# Recognition of a helical patch on a HEPN domain protein

The surface covered by this antibody Fv was a largely helical patch of a RiboL-PSP-HEPN domain-containing protein from Rhodobacterales. It mixed charged side chains with methionines and extended into the tail of the chain. Every structure and outcome described here was computed, and no binding was measured.

Target sequence: MLPVLKQMMMVNVQQEATILAGFEVNYSKTDEHPSGADRLFKVMMRFEFSLKEIGYCQTARNQNAEVDWDRFANESLGVPFFDAIKAAGDVNVLLQTPPKRQIVDGQGYLNWEQVGAVSNIQELIGSLRRVRNNLFHGGKSGDPDKDRNDELVGNALSLIDAILQHDHDLRMMFEGNY

Starting heavy and light chains: VH: EVQLVESGGGLIQPGGSLRLSCVVSGFIVSRKFMSWIRQAPGKGLEWVSVILQSGRTFYADSVKGRFTISRDSSQNTLYLQMNSLRAEDTAVYYCARLQPPGSAWGQGTLVTVSS VL: DIQMTQSPSPLSASVGDRVTITCQASQDISYRLNWYQQKPGKAPKLLIHDASNLEAGVPSRFSGSGSGTDFTFTISSLQPEDIATYYCQQDRTFSQTFGGGTKVEIK

The two are predicted to dock like this:
């Protein structure tokens, strides 16, 4: 964490105590998030920004820019990277027991769908994105399986580290020395 | 099969302007960091400028405000607009993709700034 | 901009000699240092990236080491075809500055 951001966060905590002060919120369910989740959010913010800066972006609705994850997976990483990451053994949880999908089932209930083992780089990148999405969008609030969630976050960070070692342009942009 | 071909060099008076072009084949310029590097006669290599895939640009202090790097993705061409030229800008100018694997360089184009 | 200082410049050696070129950065550049070879009248050629990683097709007599501010390039046994000027270059920042070069000559 950059020193300037840490100082701003400390000031913002005091202001946050004033903002929303009319609500009695039990944040303990959010505070029960996996080890490394805060680092993953910061890392993902830099990672996605950097992907767009090195040209892996596409046009979404109303010309909004979003990351072109499929093109990144295919053009930068590909089968050789996928074979190497499998052989390294650092992300086995993402590969073998990837994060579940949160769905609305046929009865209209919020539920979880199992996802089979990852068989290609696009599915591995999809699993990376799902770790972040499940945490950020509240799907894991109060989840009792902390050990598994810690493994998923750890694997996500390990995968990003391997990607940054692989893609020179991405790493240069990610490091932020401009 | 990668080729980078610079053109647009020549003799110019101080204060003048030139635009260098670099036509690229074998890869897409908008998908790589693309750079200009120069080498004065008998001297070392000097980094000049880079353009990122996003269009973000960076310049050496010696050329900031005078030189502008750009590209035309439809023609797969990199440009360097050089204004307010000085004698110390005299050099062979290379376009390059500096990032591994390997590097790809053009043959260079000579710019001479002399009265 | 980060200043890159190479030494020696120039360098004379005999065929078969071990040749060592050093490069010093004005600030910490981690491992982000590359080595280029330039023969007269030719564009530079990348030999080593990220301080120590040989490019494909580069003979194993070439090697690089170092991190932080101090880096070393070595030719273990100088060959006649290695006569060239060698440059270090940092890419820790987008101002990808080069060293001043070391011209290697045969005695």
């Amino acid at each position: 964490m950059l020193p300037v951001l840490k100082q701003m966060m400390m000031v913002n905590v005091q202001q946050e105590a004033t903002i929303l002060a009319g609500f009695e919120v039990n944040y303990s369910k959010t505070d029960e998030h996996p080890s490394g989740a805060d680092r993953l959010f910061k890392v993902m913010m830099r990672f996605e920004f950097s992907l767009k800066e090195i040209g892996y972006c596409q046009t979404a609705r109303n010309q909004n820019a979003e990351v072109d994850w499929d093109r990144f997976a295919n053009e930068s990483l590909g089968v050789p990277f996928f074979d190497a990451i499998k052989a390294a053994g650092d992300v086995n949880v993402l590969l073998q027991t990837p994060p579940k999908r949160q769905i609305v089932d046929g009865q209209g209930y919020l539920n979880w769908e199992q996802v089979g083992a990852v068989s290609n780089i696009q599915e591995l990148i999809g699993s990376l994105r799902r770790v972040r999405n499940n945490l950020f969008h509240g799907g894991k609030s109060g989840d009792p399986d902390k050990d598994r969630n810690d493994e998923l976050v750890g694997n996500a960070l390990s995968l990003i580290d391997a990607i940054l070692q692989h893609d020179h342009d991405l790493r240069m942009m990610f490091e932020g020395n401009y | 099969e990668v080729q980078l071909v610079e053109s647009g060099g020549g003799l110019i008076q101080p204060g003048g302007s030139l635009r260098l072009s670099c036509v690229v084949s074998g890869f897409i310029v908008s998908r790589k960091f693309m750079s200009w590097i120069r080498q004065a006669p008998g001297k070392g290599l000097e980094w000049v400028s880079v353009i990122l895939q996003s269009g973000r640009t960076f310049y050496a202090d010696s050329v900031k405000g005078r030189f502008t790097i750009s590209r035309d993705s439809s023609q797969n061409t990199l440009y360097l607009q050089m204004n307010s030229l000085r004698a110390e800008d005299t050099a062979v100018y290379y376009c390059a993709r500096l990032q591994p694997p390997g590097s790809a360089w053009g043959q260079g184009t000579l710019v001479t700034v002399s009265s | 901009d980060i200043q890159m200082t190479q030494s020696p410049s120039p360098l004379s050696a005999s065929v078969g000699d071990r040749v060592t070129i050093t490069c010093q950065a004005s600030q910490d550049i981690s491992y982000r240092l590359n080595w280029y070879q330039q023969k007269p009248g030719k564009a530079p050629k990348l030999l080593i990236h990220d301080a120590s990683n040989l490019e494909a097709g580069v003979p194993s007599r070439f090697s690089g080491s170092g991190s932080g501010t101090d880096f070393t390039f070595t030719i273990s046994s100088l060959q006649p075809e290695d006569i060239a000027t060698y440059y270090c270059q940092q890419d820790r920042t987008f101002s990808q500055t080069f060293g001043g070069g070391t011209k290697v000559e045969i005695k």

Numbering runs sequentially along each chain. At the outset, the heavy chain lay over target Glu53, Ile54, His168 and Asp169 and reached Arg71 and Glu75. The light chain covered target Arg171, Met173 and Glu175, and both chains met Met172 and Tyr178. Each design was made from, and compared with, the best so far, called the incumbent.

## Around target Arg171 and Ile54

Replacing heavy isoleucine 28 with lysine and light arginine 32 with tyrosine improved the modelled interface. Light Arg32 had formed a salt bridge with target Glu175, but stood close to the like charge of Arg171. Tyr32 packed against Arg171 instead, plausibly exchanging repulsion for the favorable meeting of a ring and an arginine. Heavy position 28 had no lasting contact in either form, although the pairing left its contribution unknown. This design became the incumbent.

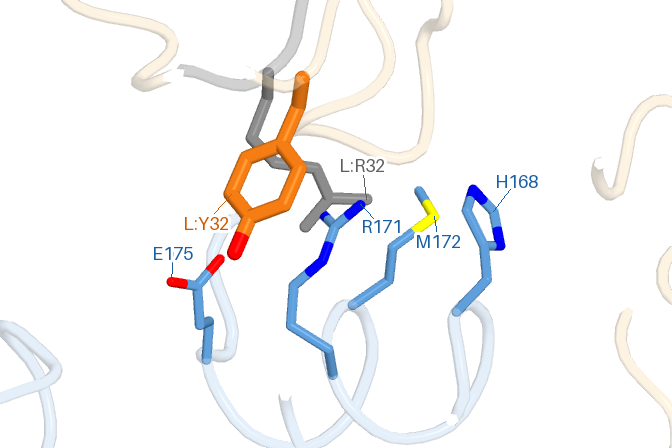
Light arginine 32 to tyrosine beside target His168, Arg171, Met172 and Glu175, with the old side chain gray, the new one orange and target residues blue. These views use one predicted model apiece and draw its polar contacts as dashes; the text follows the consensus of the predictions, so the two can differ.

Heavy glutamine 53 to isoleucine, with light tyrosine 32 to glutamate, was strongly disfavored by the calculation. No reliable pose emerged. Heavy Gln53 had rested on target Ile54 and Gly55 while hydrogen bonding to Asp169 and the Ile54 backbone, bonds that an isoleucine side chain cannot make. Light Glu32 might have attracted target Arg171 but repelled Glu175. Either replacement could have been responsible, and neither was kept.

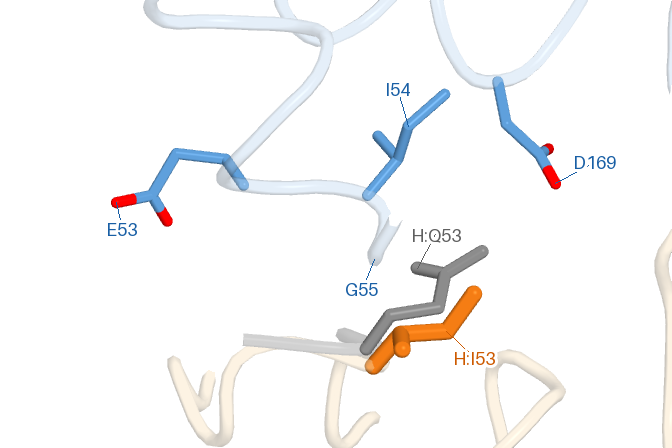
Heavy glutamine 53 to isoleucine, with target Glu53, Ile54, Gly55 and Asp169.

Light tyrosine 32 to proline left the modelled interface about as good as before. Proline only grazed target Arg171, and heavy Phe33 shifted its packing from target Ile54 to His168. This suggested that shedding the original positive charge could have mattered more than acquiring a ring. The incumbent retained tyrosine.

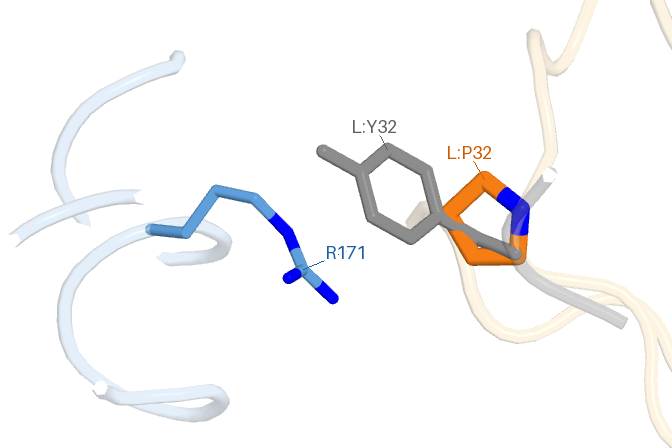
Light tyrosine 32 to proline beside target Arg171.

## The target's methionines and Asp169

Heavy arginine 56 to asparagine and light phenylalanine 94 to tryptophan were together expected to hurt greatly. The complex could not be placed with confidence. Heavy Arg56 had paired with target Glu53, while light Phe94 had nestled against Met172, Met173 and Tyr178. Loss of the charge, crowding by the larger ring, or both might have explained the result, and the pair was discarded.

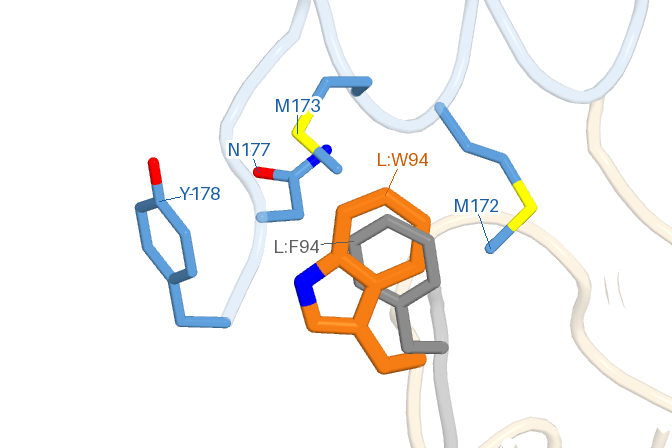
Light phenylalanine 94 to tryptophan among target Met172, Met173, Asn177 and Tyr178.

With heavy phenylalanine 33 to asparagine and light arginine 92 to glutamine, the modelled interface deteriorated. Heavy Asn33 hydrogen bonded to target Asp169 but surrendered the ring's packing on Ile54, Asp169 and Met172. Light Gln92 lost the salt bridge to target Glu175 and the backbone hydrogen bond to Arg171. Heavy Gln53 also let go of Asp169. The new polar contacts apparently could not repay these losses, so the incumbent stood.

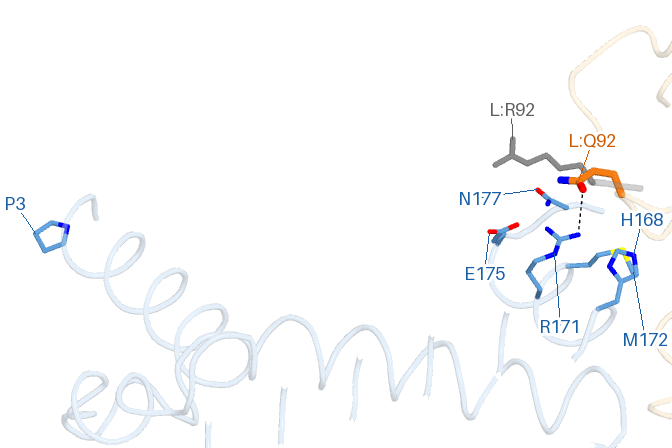
Light arginine 92 to glutamine near target His168, Arg171, Met172, Glu175 and Asn177.

Heavy glutamine 53 to threonine, made alone, was heavily disfavored by the calculation and was not retained. It yielded no trustworthy pose. Threonine can hydrogen bond, but was probably too short to span target Ile54 and Asp169 as glutamine had. Isoleucine is likewise short and branched, so the earlier replacement at this position might have sufficed to upset that design.

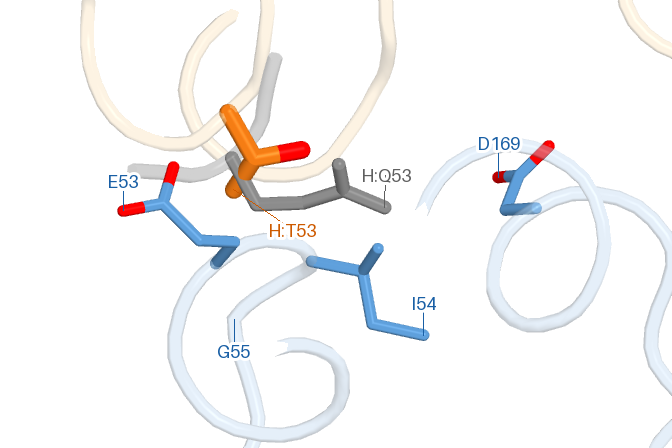
Heavy glutamine 53 to threonine, with target Glu53, Ile54, Gly55 and Asp169.

## The edge at target Arg71 and Glu75

Heavy arginine 31 to tryptophan was expected to hurt. Arginine had formed a salt bridge with target Glu75 and packed against Arg71 despite their shared charge. Tryptophan found no stable contact, and heavy Gln53 slipped off target Gly55. Relieving a like-charge approach seemed to be of little use when the accompanying contacts vanished too. Arginine stayed.

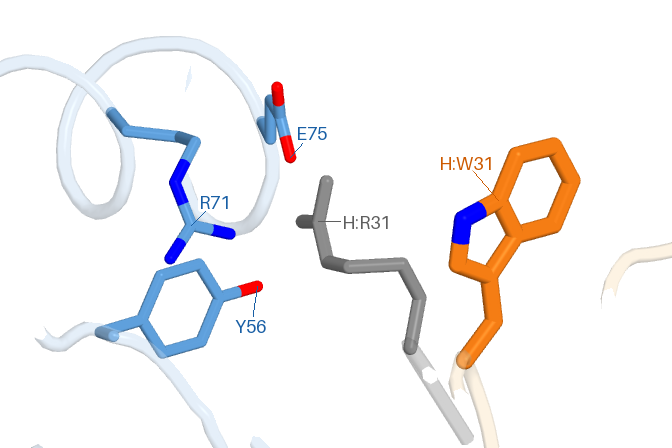
Heavy arginine 31 to tryptophan near target Tyr56, Arg71 and Glu75.

## From target His168 across to Glu53

Light aspartate 91 to tyrosine, with light threonine 93 to asparagine, made no appreciable difference in the calculation. Asp91 had hydrogen bonded to target His168 and, through its backbone, to Arg171. Tyr91 packed on His168 and Met172 and bonded to Arg171, while Asn93 settled against Asn177, which threonine had only brushed. Light Asp50 also gained polar contacts with His168 and Arg171. The added contacts brought no net advantage, and the incumbent was unchanged.

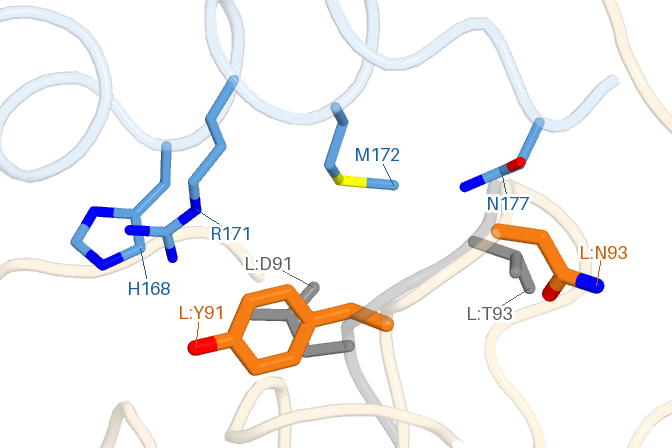
Light aspartate 91 to tyrosine and threonine 93 to asparagine, with target His168, Arg171, Met172 and Asn177.

Light aspartate 50 to asparagine was favored by the calculation and gave a new incumbent. Neither side chain held a persistent contact with the target, so the contacts did not explain the gain. Asp50 had already lost its original salt bridge to target Arg171 in the first design, and removing an unpaired charge may have been useful.

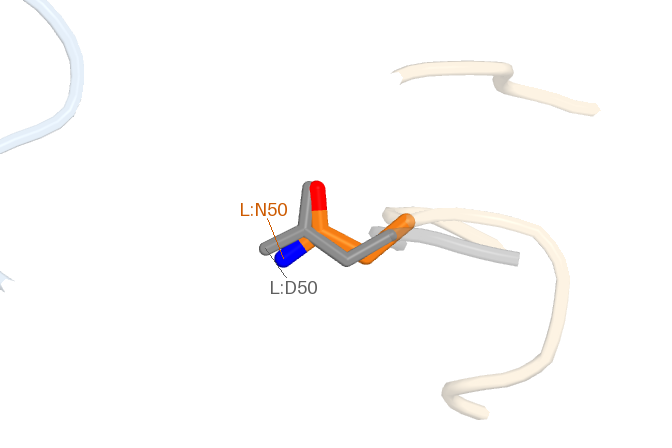
Light aspartate 50 to asparagine, with no target residue close enough to be drawn.

Heavy serine 54 to asparagine, together with light aspartate 91 to asparagine, improved the modelled interface. Heavy Asn54 preserved most of serine's hold on target Glu53, including the bond between their backbones. Light Asn91 kept its backbone bond to target Arg171 but released His168. Elsewhere, the heavy Phe33 backbone bonded to target Asp169, and light Tyr32 gained packing and a hydrogen bond at Glu175, while heavy Arg56 lost its salt bridge to Glu53. The benefit may have come from this wider resettling and could not be assigned to either replacement. Both entered the incumbent.

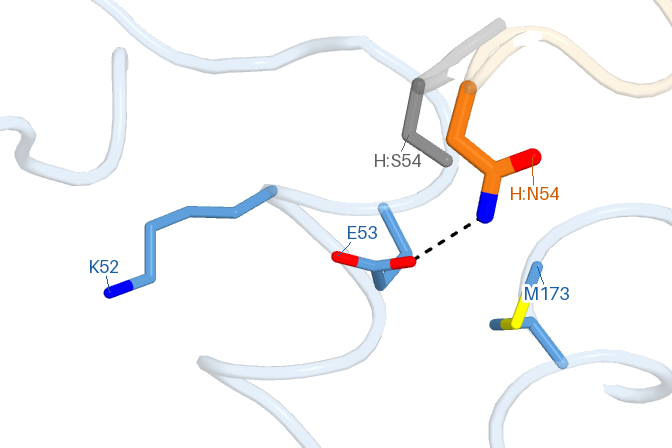
Heavy serine 54 to asparagine beside target Lys52, Glu53 and Met173.

## Target His168 and the stretch to Tyr178

Heavy proline 100 to glutamate and light threonine 93 to serine were jointly disfavored by the calculation. Heavy Pro100 had packed on target His168, and light Thr93 now lay against Asn177 and Tyr178. Their successors made only glancing contact, and light Gln96 left target Met172. Looser packing was a likely cause, and neither replacement was adopted.

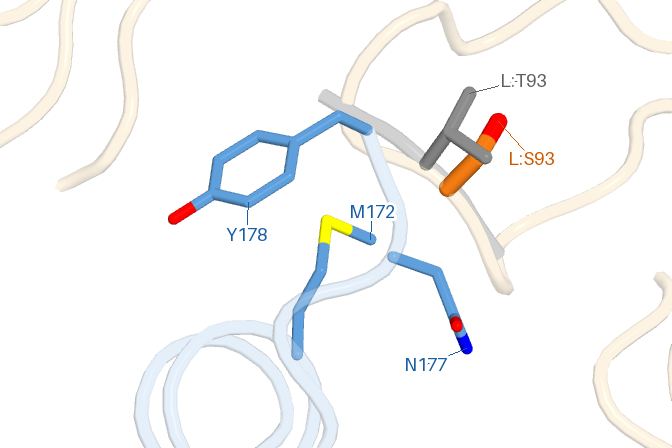
Light threonine 93 to serine, with target Met172, Asn177 and Tyr178.

The modelled interface deteriorated sharply with light tyrosine 32 to phenylalanine and light glutamine 96 to arginine. Phe32 still packed on target Arg171 but lost contact with Glu175. Arg96 remained on target Met172 and added a salt bridge to Asp169, while heavy Gln99 came away from His168 and light Thr93 from Asn177. A long, charged side chain may have fitted poorly here despite finding a partner. The incumbent remained.

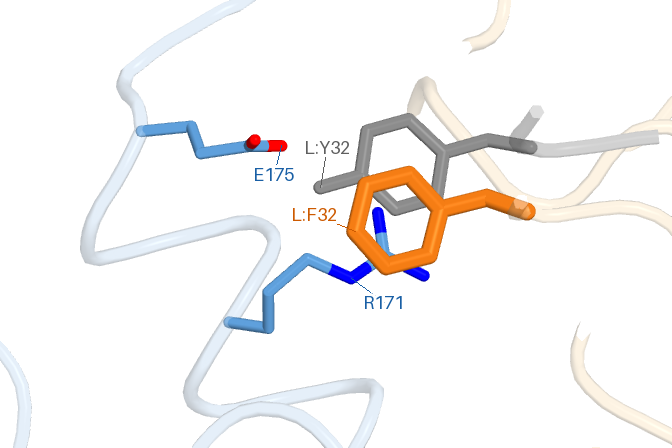
Light tyrosine 32 to phenylalanine beside target Arg171 and Glu175.

Light tyrosine 32 to arginine, combined with light threonine 93 to tyrosine, was expected to hurt and was set aside. Arg32 recovered its salt bridge to target Glu175, along with its uncomfortable proximity to Arg171. Tyr93 packed on Asn177 and Tyr178 as threonine had, but light Phe94 lost target Met173 and light Gln96 lost Met172. The result agreed with a penalty for positive charge at light 32, though the bulk of Tyr93 could also have contributed.

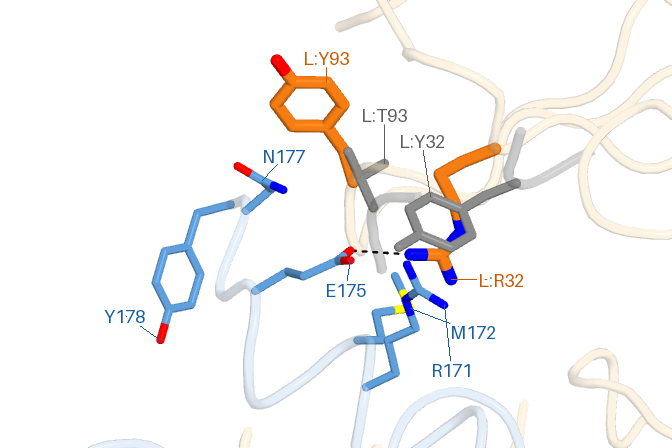
Light tyrosine 32 to arginine and threonine 93 to tyrosine, with target Arg171, Met172, Glu175, Asn177 and Tyr178.

Heavy phenylalanine 58 to methionine and light asparagine 50 to tyrosine caused a large deterioration of the modelled interface. Heavy Met58 scarcely reached target Tyr178, on which the phenyl ring had packed. Light Tyr50 pressed against target His168, which asparagine had merely skirted, and heavy Gln99 and Pro100 rearranged their contacts there. Lost ring packing or crowding at His168 could have accounted for the decline. Neither replacement was carried forward.

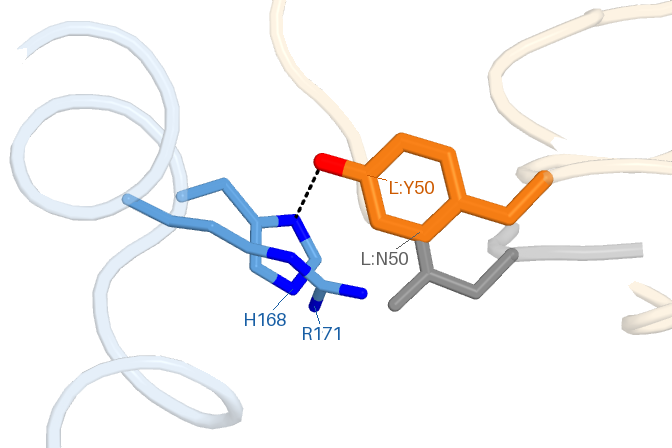
Light asparagine 50 to tyrosine near target His168 and Arg171.

Light tyrosine 32 to phenylalanine on its own was roughly neutral in the calculation, leaving the incumbent in place. The ring stayed on target Arg171, and as it left Glu175, light Arg92 formed a salt bridge there. Heavy Arg31 lost its bridge to target Glu75. The hydroxyl thus appeared dispensable, which pointed to light Arg96 as the main liability in the earlier pair.

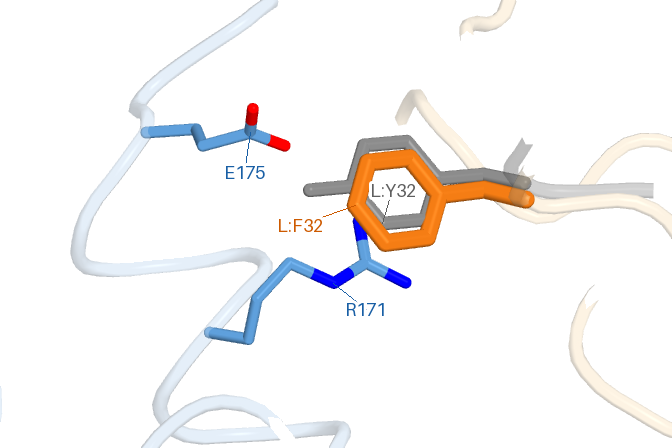
Light tyrosine 32 to phenylalanine, with target Arg171 and Glu175.

## The heavy loops over target His168, Asp169 and Glu53

Heavy glutamine 99 to tyrosine, with light asparagine 50 to histidine, was expected to hurt severely and was dropped. No dependable pose was obtained. Heavy Gln99 had packed on target His168, with light Asn50 just alongside. Introducing rings at both positions may have overfilled that space, but their separate effects were unknown.

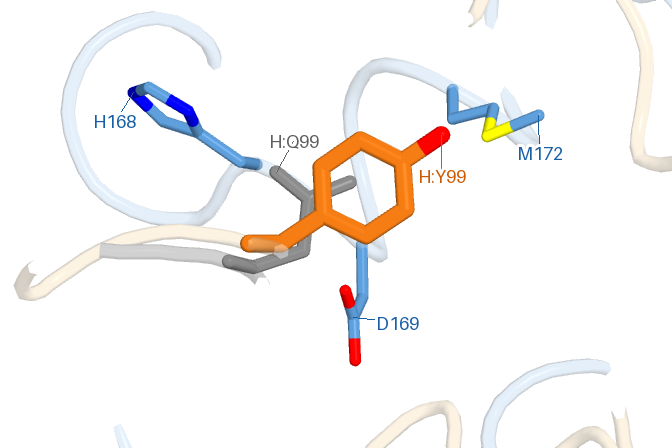
Heavy glutamine 99 to tyrosine near target His168, Asp169 and Met172.

Heavy phenylalanine 33 to glycine and heavy asparagine 54 to tryptophan were strongly disfavored by the calculation. The placement of the antibody was left uncertain. Glycine removed the ring that had covered target Asp169 and Met172, while tryptophan put a bulky group where a small polar one had bonded to Glu53. Either could have unsettled the complex, and the incumbent was kept.

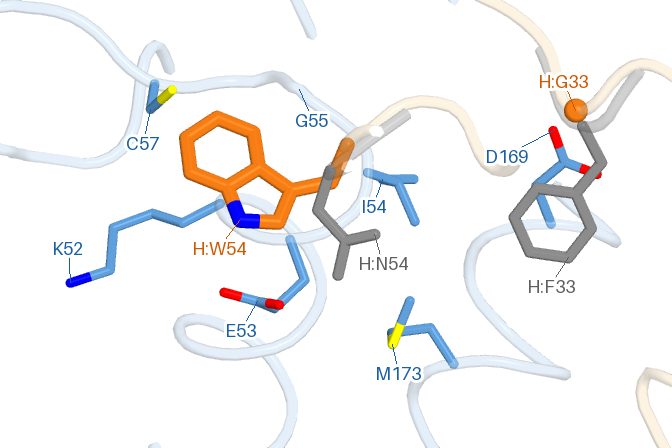
Heavy asparagine 54 to tryptophan and phenylalanine 33 to glycine, laid onto the earlier design's pose, with target Glu53, Ile54, Asp169 and Met173.

## What the surface asked of a binder

The best design carried heavy Lys28 and Asn54 with light Tyr32, Asn50 and Asn91. The calculation favored it by a wide margin over the start, although confidence in its predicted interface was only moderate.

Its sequences: VH: EVQLVESGGGLIQPGGSLRLSCVVSGFKVSRKFMSWIRQAPGKGLEWVSVILQNGRTFYADSVKGRFTISRDSSQNTLYLQMNSLRAEDTAVYYCARLQPPGSAWGQGTLVTVSS VL: DIQMTQSPSPLSASVGDRVTITCQASQDISYYLNWYQQKPGKAPKLLIHNASNLEAGVPSRFSGSGSGTDFTFTISSLQPEDIATYYCQQNRTFSQTFGGGTKVEIK

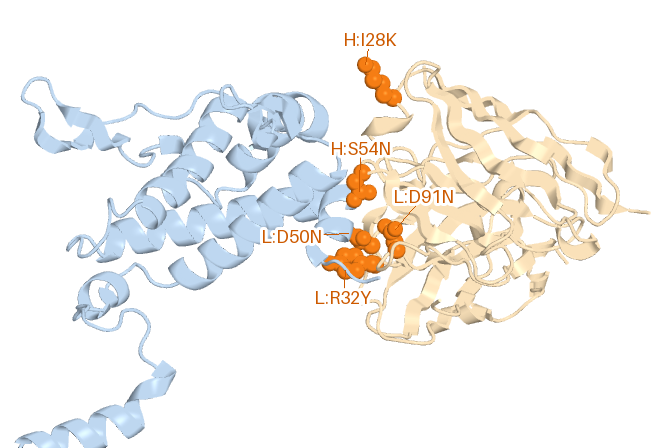
The whole final complex, with the target pale blue, the binder pale orange and side chains that differ from the start as orange spheres.

The predictions favored an aromatic core, with heavy Phe33 on target Asp169 and Met172, light Phe94 on Met172, Met173 and Tyr178, and heavy Phe58 on Tyr178, though these rings were only ever replaced in paired changes. The clearest single requirements were a long polar side chain, glutamine, at heavy 53 between target Ile54 and Asp169, and arginine at heavy 31 facing Arg71 and Glu75.

Around that core, the predictions favored a small hydrogen-bonding residue at heavy 54 for target Glu53, heavy Gln99 and Pro100 against His168, an uncharged residue at light 32 beside Arg171, and neutral amides at light 50, 91 and 96. They argued against shortening heavy 53, placing arginine at light 32 or 96, and adding rings at light 50 or heavy 99, the rings having been tested only alongside other changes. A new salt bridge was not in itself enough to improve the modelled interface.